The target was the mite group 2 allergen Gly d 2.02.

Target sequence (residues cited without a prefix): GKMKFKDCGKGEVTELDITDCSGDFCVIHRGKPLTLEAKFAANQDTTKATIKVLAKVAGTPIQVPGLETDGCKFVKCPIKKGDPIDFKYTTTVPAILPKVKAEVTAELVGDHGVLACGRFGRQVE

Starting antibody Fv (heavy chain H: and light chain L:, each numbered sequentially): VH: QVQLVQSGAEVKKPGASVKVSCKASGYTFTKYAIHWVRQAPGQGLEWIGYIYAEIGYTYYNQKFKNRVTMTRDTSTSTAYMELSRLRSEDTAVYYCARGRSTDNSLPSAFAIWGQGTTLTVSS VL: DIQMTQSPSSLSASVGDRVTITCKASQSLYFDGINYLNWYQQKPGKAPKLLIYAASTLQSGVPSRFSGSGSGTDFTLTISPVQAEDFATYYCQQGLYQPATFGAGTKLELK

Folding the sequences together gives this model.
């Protein structure tokens, strides 16, 4: 469902939707599929779109292994400035993640910098 | 006031194990990860892994994954690193270190270090 | 693993000089508005000491003659003016990807 998130770009993202989540915090389940959908207007011309995800627990970065990083598998590249983008990303939550509250930051990065960025809290179960 | 104090020097033979302690004081131990970093004589720094003290979650550099175990005792605010099947190449100073902040909106860096524990592995 | 290439391996300077040390990461360390690049000083027989975090932010208690710059893959530590107590080995370190990795070090020696 529709999530509240903290912008870490320049306000590009207008809507964030995450499977089985709503509001300020999201419970995700290890080993289950998760779909994230973000809507934004492209702020640059770009031939690529790289997905970067970082989770932090109590100030310590935790890498999330096995995530797809090629955003062009989920949107049509090349992208032109001004294009409306409906970015839909599906992944399986890695079973190795700790059962903790974490803050997740997700970026999409083009040839000339950040295309979109959002930060939100989650509980891993 | 924030301090990490490590156990003393160790001399071991190849094939043995070593367990180094890192006692924390001056802060809430369970709120931070403890990282372990080593430095062979005349060499640079090599990250071994960390333990998140609250729940005991560990993450190890793949280089050491089958030989390292990190534990902690929250009642004594002490972290431990055990390295098994020792080789001469494991001769190094072993440091424990803590990040500067628990704030997830700030970068982590190793702001607090133990004094180091010298391990010598020789026949 | 992220390779951290540090240059030069050693340099000589006099008290009062301006010195620069460079660090290059094999992948960008810029994420969420932050460069995950730290600088440490180490003297013989001592643990490393954090000087700079997030590429350019001075750690508390570190003199302002130390400064850091750069973004993405290319970073610089500047010491100006060099003081007698600054002769040491300097390491860069990335903290974005695991394993955390360090540069090989730069030894700053008295000329």
């Amino acid at each position: 469902g529709k999530m509240k998130f903290k912008d870490c770009g320049k306000g590009e993202v207008t809507e964030l939707d995450i499977t089985d989540c709503s509001g300020d915090f999201c419970v995700i389940h290890r080993g289950k599929p998760l779909t994230l959908e973000a809507k934004f207007a492209a702020n640059q011309d770009t031939t690529k779109a790289t997905i970067k995800v970082l989770a932090k627990v109590a100030g310590t970065p935790i890498q999330v292994p096995g995530l797809e990083t090629d955003g062009c598998k989920f949107v049509k590249c090349p992208i032109k400035k001004g294009d409306p983008i409906d970015f839909k990303y599906t992944t399986t939550v890695p079973a190795i993640l700790p059962k903790v509250k974490a803050e997740v930051t997700a970026e999409l990065v083009g040839d000339h910098g950040v295309l979109a960025c959002g930060r939100f809290g989650r509980q891993v179960e | 006031q924030v301090q990490l104090v490590q156990s003393g020097a160790e001399v071991k033979k190849p094939g043995a194990s070593v367990k180094v302690s890192c006692k924390a004081s001056g802060y809430t131990f369970t709120k931070y990860a403890i990282h372990w970093v080593r430095q062979a004589p005349g060499q640079g720094l090599e990250w071994i892994g960390y333990i998140y003290a609250e729940i005991g979650y560990t993450y190890y550099n793949q280089k050491f994954k089958n030989r390292v175990t990190m534990t902690r005792d929250t009642s004594t605010s002490t972290a431990y690193m055990e390295l098994s099947r020792l080789r001469s190449e494991d001769t190094a100073v072993y440091y424990c270190a803590r990040g500067r902040s628990t704030d997830n909106s700030l970068p982590s860096a190793f702001a607090i270090w133990g004094q180091g524990t010298t391990l010598t592995v020789s026949s | 693993d992220i390779q951290m290439t540090q240059s030069p391996s050693s340099l000589s300077a006099s008290v009062g000089d301006r010195v620069t040390i460079t660090c290059k990461a094999s992948q960008s360390l810029y994420f969420d508005g932050i460069n995950y690049l730290n600088w440490y000083q180490q003297k013989p027989g001592k643990a490393p000491k954090l000087l700079i975090y997030a590429a350019s932010t001075l750690q508390s208690g570190v003199p302002s003659r130390f400064s850091g710059s750069g973004s993405g893959t290319d970073f610089t530590l500047t010491i100006s003016p060099v003081q007698a107590e600054d002769f040491a080995t300097y390491y860069c370190q990335q903290g974005l990807y695991q394993p955390a990795t360090f540069g090989a070090g730069t030894k700053l020696e008295l000329k």

All structures and outcomes described here were predicted by computation, and none was measured in an experiment.

Round 1 combined H:Y57->M, L:D32->N and L:G95->L, and the variant was expected to come out about level with the starting design, which remained the template. H:M57 lay against P98 as the tyrosine had. L:N32 exchanged the aspartate's salt bridge with R119 for a hydrogen bond, still contacted T105 and E107, and reached C8, suggesting that a neutral polar group could serve here. L:L95, like the glycine, only grazed P61.

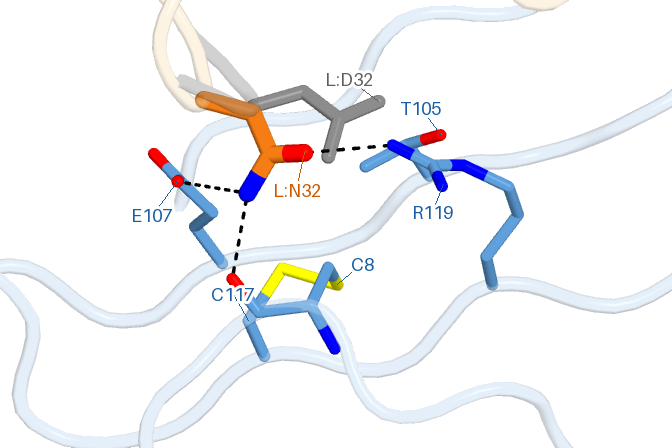
L:D32->N near C8, T105, E107 and R119, with the old side chain in gray, the new one in orange and target residues in blue. Here and below, any dashes link polar atoms that lie close in one sampled model; the text follows the consensus of the predictions, so the two can differ.

Round 2 introduced H:A33->H, H:T102->V and L:Q98->W, and predicted binding improved slightly. In CDR-H1, where alanine had scarcely reached T60, histidine hydrogen-bonded to it and packed against V57 and T60. L:W98 kept the hydrogen bond to the P61 backbone and rested on T60 and P61 instead of Q63, while H:V102 reproduced the threonine's contacts. Fuller coverage of this target loop may have helped, although no substitution was isolated. All three entered the template.

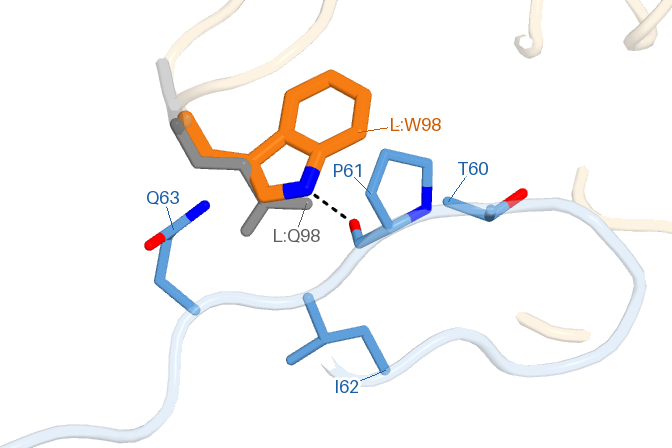
L:Q98->W beside T60, P61, I62 and Q63.

Following H:N104->D and L:W98->Q in round 3, the binder was predicted to hold the target about as tightly as the template. H:D104 in CDR-H3 retained the contacts with K56, G59 and E103 and added a hydrogen bond to the A58 backbone, but placed a negative charge near E103. L:Q98 kept the bond to P61 without the tryptophan's packing. Gains and losses may have offset each other, and neither substitution was retained.

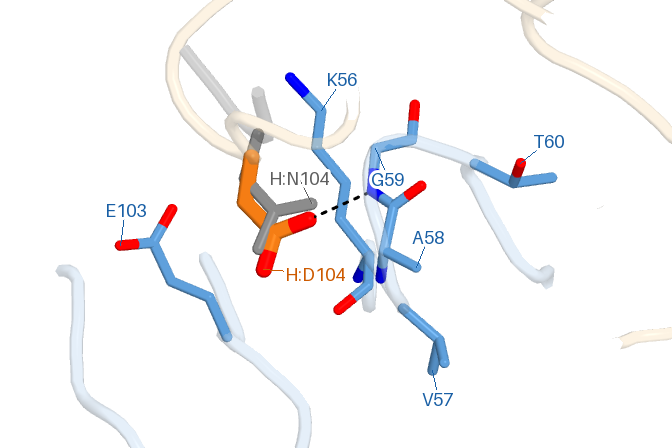
H:N104->D among K56, A58, G59 and E103.

In round 4, with H:V102->P, H:N104->D and L:W98->T, modelled binding strength was far lower than for the template, which was kept. No reliable pose emerged, so the new contacts could not be read. H:V102 had formed a main-chain hydrogen bond with G59, and proline, which lacks an amide hydrogen and restricts the backbone, could have disrupted that pairing. The other two substitutions could also have contributed.

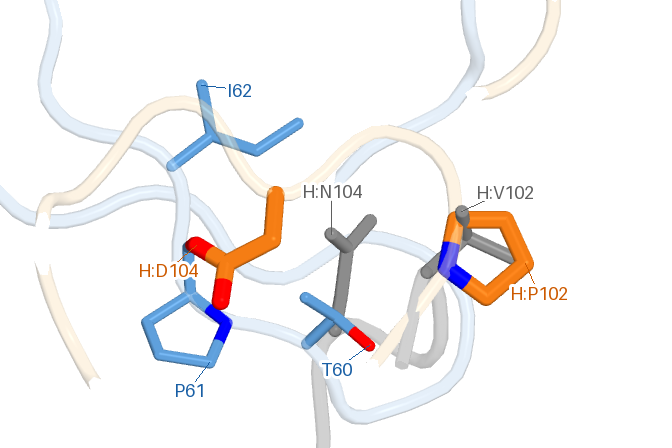
H:N104->D and H:V102->P with T60, P61 and I62, the old binder superimposed on the new pose.

Round 5 tested H:V102->L alone, which was expected to finish level with the template. Leucine preserved both the packing on A58 and the main-chain bond with G59, so the larger side chain apparently offered nothing further. H:I55 shifted from V100 to P98, and H:H33 lost contact with V57. Valine stayed in the template.

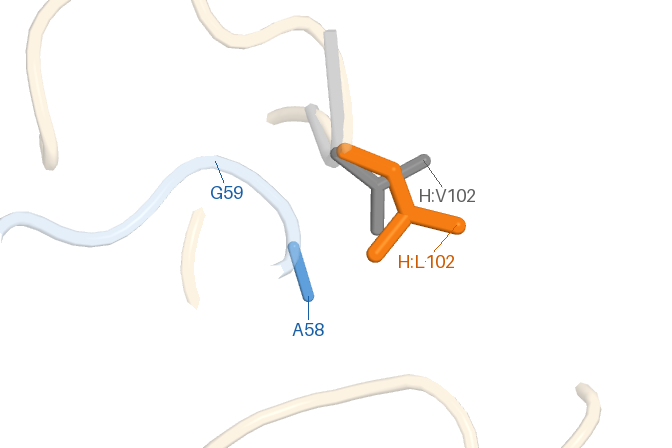
H:V102->L next to A58 and G59.

For the round 6 variant, carrying H:H33->Y and L:F31->Y, predicted binding deteriorated sharply. In the template, H:H33 had engaged V57 and T60, and L:F31 in CDR-L1 had lain across the strand residues K52, L54, T105 and E107. A tyrosine hydroxyl might have been hard to accommodate at either site, but the complex was too uncertain to show which. Both substitutions were discarded.

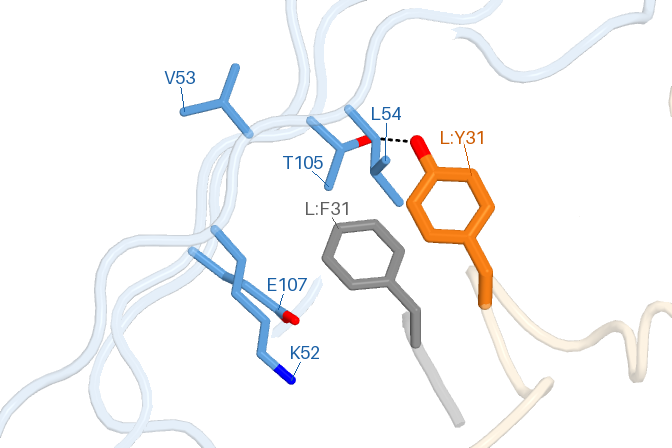
L:F31->Y with K52, L54, T105 and E107.

After H:H33->F and H:G99->V in round 7, the binder was predicted to bind slightly more tightly. Phenylalanine gave up the hydrogen bond to T60 but extended its packing from V57 and T60 to A58 and I62, a largely nonpolar patch that plausibly suited the ring. H:V99 brushed T60, whereas glycine had made no stable contact, and L:W98 lost its packing there. The two substitutions were carried forward together, their separate contributions unresolved.

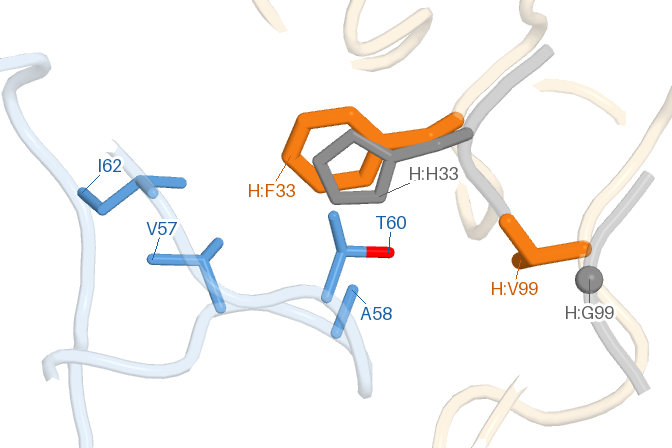
H:H33->F and H:G99->V beside V57, A58, T60 and I62.

Round 8 paired L:Y36->E with L:W98->T, and computed binding strength fell far below that of the template, which stayed unchanged. L:Y36 had packed against and hydrogen-bonded to K56, while L:W98 had covered P61 and I62. Removing both aromatic rings may have left the light chain with too little support, but without a dependable pose the cause remained open.

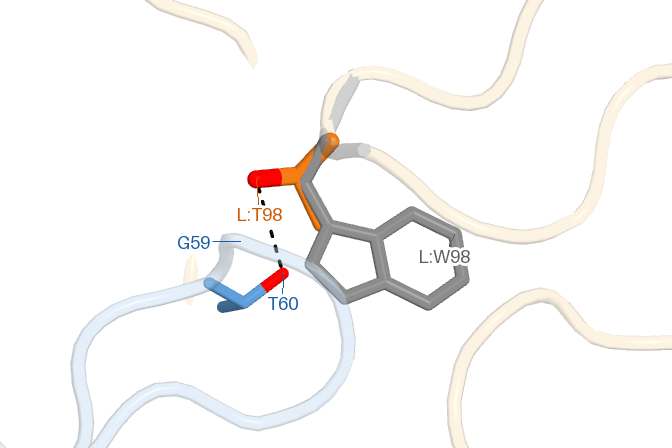
L:W98->T with G59 and T60, the old binder superimposed on the new pose.

In round 9, H:V102->T was expected to come out even with the template. Threonine, similar in shape to valine, made the same contacts with A58 and G59, and H:S108 gained a hydrogen bond to the G59 backbone. The position seemed to act mainly through its main chain, with little regard for side-chain polarity. The template was left as it was.

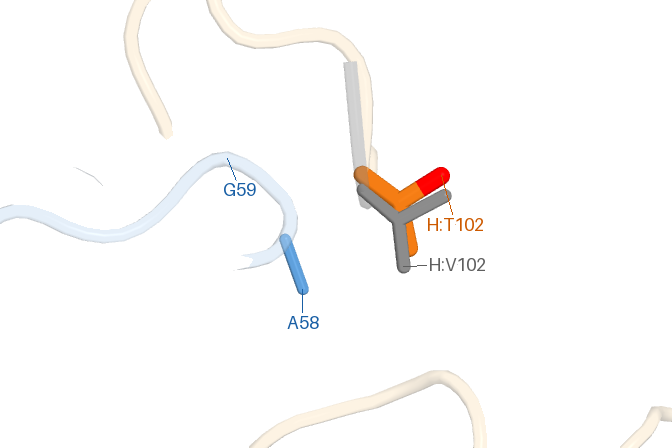
H:V102->T next to A58 and G59.

With H:Y59->N and L:F31->G in round 10, predicted binding persisted essentially unchanged. H:N59 lost the tyrosine's contact with Q63, and L:G31 kept only a glancing contact with L54 in place of the ring's broad packing. The neighbouring L:D32 now packed on L54 and switched its salt bridge from R119 to K56, a rearrangement that may have compensated. Neither substitution was adopted.

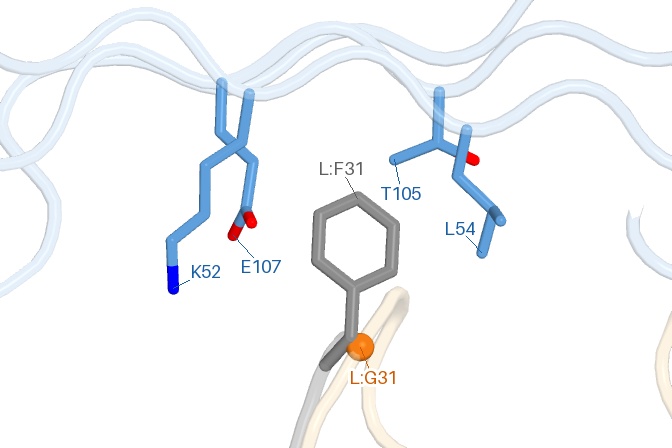
L:F31->G with K52, L54, T105 and E107.

Following H:V102->I and L:W98->D in round 11, the binder was modelled as binding about as tightly as the template, which was retained. Isoleucine made the same contacts as valine. In CDR-L3, L:D98 relinquished P61 and I62 and lay against Q63. H:Y50 and H:Y57 picked up packing on I62, and L:L96 formed a backbone hydrogen bond to Q63, perhaps making up for the missing tryptophan.

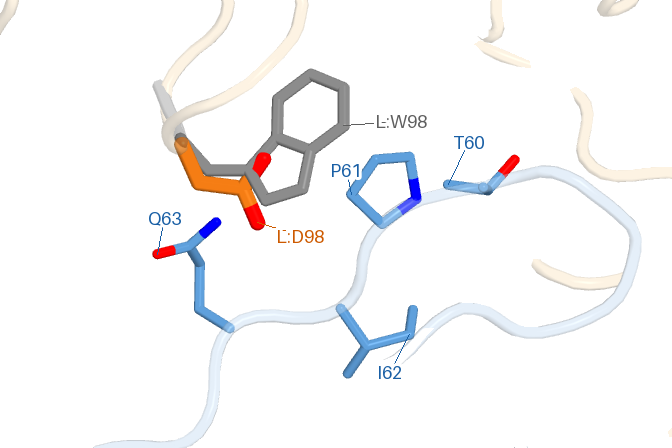
L:W98->D beside P61, I62 and Q63.

Round 12 combined H:V102->T with L:W98->P, and predicted binding strength was slightly higher than for the template. Proline lost the hydrogen bond to the P61 backbone but packed along P61, I62 and Q63. H:Y50 and H:Y57 also closed on I62, and L:Y97 on L54. Because H:V102->T alone had been neutral in round 9, the fit of the compact, rigid proline was the likelier source of the gain. Both substitutions passed into the template.

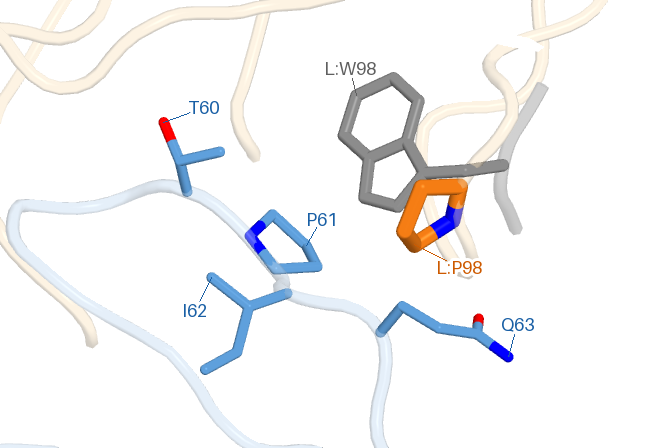
L:W98->P beside P61, I62 and Q63.

The round 13 variant, with L:G95->Y and L:L96->V, was expected to finish about level with the template. L:Y95 packed on T60 and P61 and hydrogen-bonded to the P61 backbone, where glycine had hardly made contact. However, the shorter L:V96 drew back from L54, and L:Y97 lost its packing there too. Contact gained on the loop was apparently paid for on the strand, and the pair was set aside.

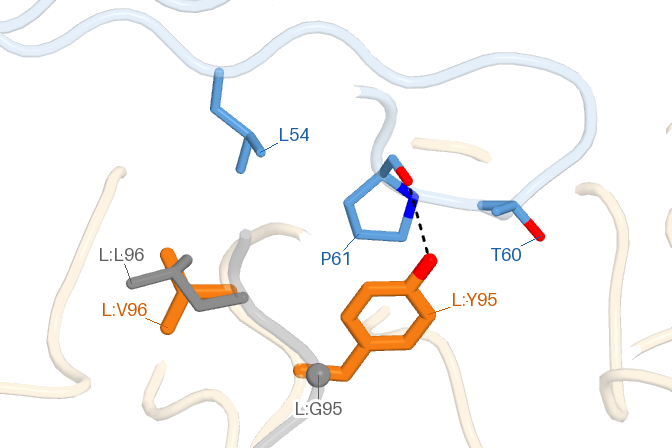
L:G95->Y and L:L96->V near L54, T60 and P61.

For H:I55->Y, H:S108->T and L:P98->S, made together in round 14, predicted binding deteriorated. H:Y55 in CDR-H2 held V100 but lost the target's P98, and H:T108 remained marginal to the interface. L:S98 hydrogen-bonded to Q63 but no longer covered P61 or I62, and H:Y50 and H:Y57 also left I62. Reduced nonpolar packing may have outweighed the new hydrogen bonds, including those from H:N104, although no single substitution could be blamed. The template stood.

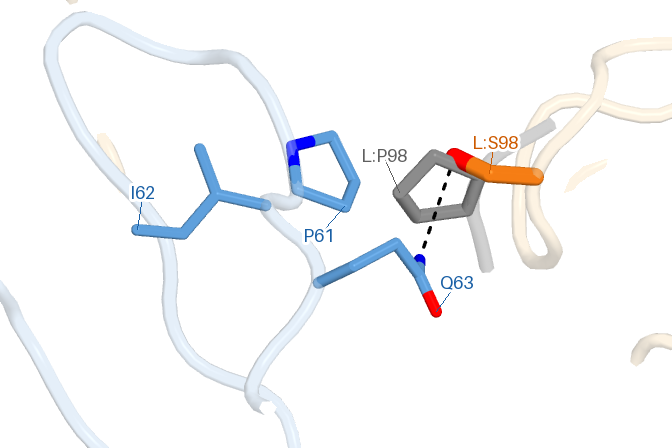
L:P98->S beside P61, I62 and Q63.

Following L:Y36->R in round 15, the binder was predicted to bind slightly more tightly, and this variant became the template. The local contacts did not explain the result: arginine kept the packing on L54, lost the tyrosine's packing and hydrogen bond with K56, and brought a positive charge close to that lysine. The benefit may have been indirect, since H:H35 gained a hydrogen bond to T60 and H:N104 gained contacts with V57 and the K56 backbone, although some packing was lost elsewhere.

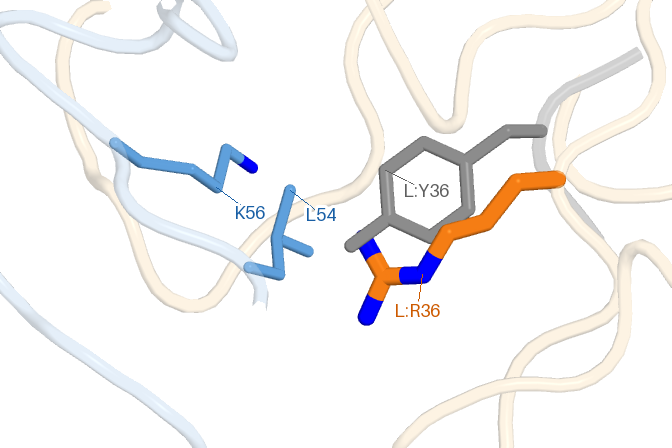
L:Y36->R near L54 and K56.

In round 16, with H:F33->Q and H:S108->Q, modelled binding strength was far lower than for the template. H:Q33 hydrogen-bonded to T60 and the V57 backbone but gave up the ring's packing on V57, A58 and I62. H:Q108 stayed against P61 without the serine's hydrogen bond to G59, and H:Y50 and H:Y52 also lost contacts. Polar bonds seemed a poor exchange for aromatic packing, though either substitution could have caused the drop. Neither was kept.

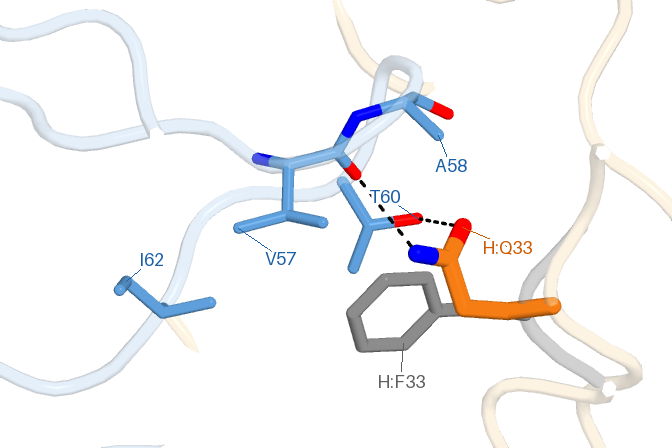
H:F33->Q among V57, A58, T60 and I62.

Round 17 introduced H:Y59->S, H:N104->W and L:D32->V, and the variant was expected to come out behind the template. H:W104 reached R119 and hydrogen-bonded to E103, but lacked the asparagine's bonds to the backbone of K56, A58 and G59. L:V32 could not form the salt bridge with R119, and H:S59 scarcely reached Q63. The loss of these polar anchors was a plausible cause, not separable by position, and the template was unchanged.

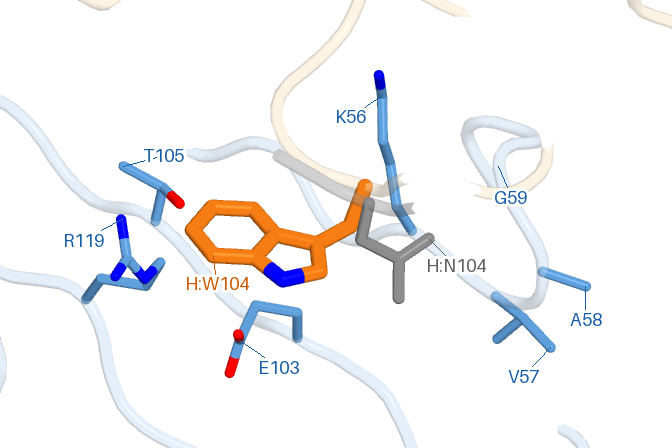
H:N104->W with K56, A58, G59, E103 and R119.

For the single substitution L:F31->E in round 18, predicted binding deteriorated greatly, and phenylalanine was retained. Glutamate formed a salt bridge with K56 and a hydrogen bond to T105 but lost the packing on K52, V53 and E107, while H:N104 lost its main-chain bond to K56. Since glycine had been tolerated in round 10, albeit in another background, loss of the ring seemed an incomplete explanation. A partly buried charge near L54 and E107, or disturbance of K56, may have added to the cost.

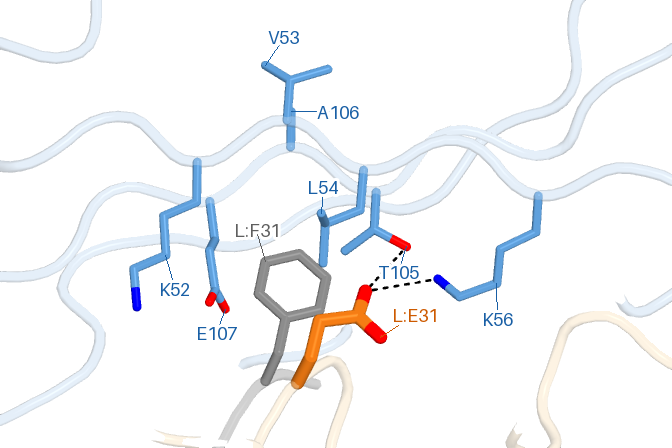
L:F31->E with K52, L54, K56, T105 and E107.

After L:R36->E in round 19, the binder was predicted to bind less tightly than the template, which kept its arginine. Glutamate replaced the like-charge pairing with a salt bridge to K56 but no longer packed on L54, and H:N104 lost contact with V57. Reaching L54, as both tyrosine and arginine could, appeared to matter more here than complementing the lysine's charge.

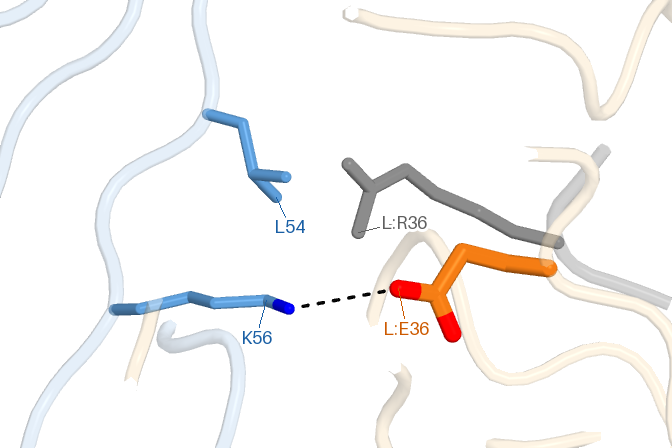
L:R36->E near L54 and K56.

The best design overall was the round 15 variant, which differed from the start by H:A33->F, H:G99->V, L:Y36->R and L:Q98->P. Although each accepted step was slight, it was predicted to bind far better than the starting design, with a confidently modelled interface.

Final sequence: VH: QVQLVQSGAEVKKPGASVKVSCKASGYTFTKYFIHWVRQAPGQGLEWIGYIYAEIGYTYYNQKFKNRVTMTRDTSTSTAYMELSRLRSEDTAVYYCARVRSTDNSLPSAFAIWGQGTTLTVSS VL: DIQMTQSPSSLSASVGDRVTITCKASQSLYFDGINRLNWYQQKPGKAPKLLIYAASTLQSGVPSRFSGSGSGTDFTLTISPVQAEDFATYYCQQGLYPPATFGAGTKLELK

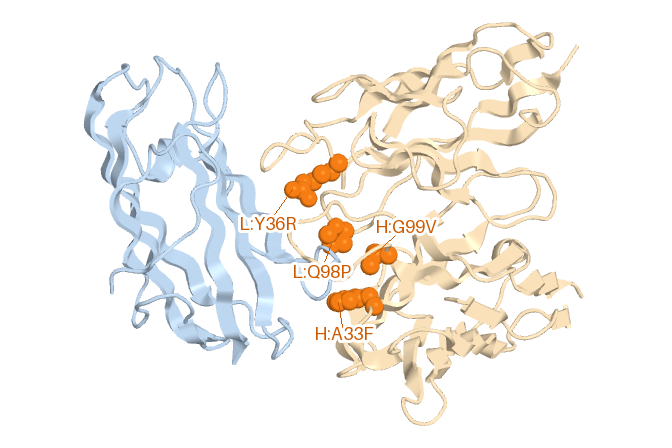
The whole final complex, with the target in pale blue, the binder in pale orange and side chains that differ from the start as orange spheres.

Taken together, the predictions favored a binder that enclosed the target loop from V57 to Q63 with nonpolar packing while hydrogen-bonding to its backbone. The preferred packing came from phenylalanine at H:33 and proline at L:98, supported by H:Y50 and H:Y52, with H:I55 and H:Y57 reaching V100 and P98. Small polar side chains at H:104 and H:108, asparagine and serine, bonded to the loop backbone. H:102 paired with G59 through its main chain and accepted threonine, valine, leucine or isoleucine. On the adjoining strands, the favored arrangement had a side chain at L:36 long enough to reach L54, preferably arginine, together with phenylalanine at L:31 and a polar residue at L:32 facing R119.

The predictions most clearly disfavored glutamate at L:31 or L:36, even though each formed a salt bridge with K56. Tyrosine or glutamine at H:33, proline at H:102, tryptophan at H:104, tyrosine at L:31, valine at L:32, and serine or threonine at L:98 also warranted caution, although they were seen only alongside other substitutions. In general, a new salt bridge or hydrogen bond did not improve predicted binding when it came at the expense of existing packing.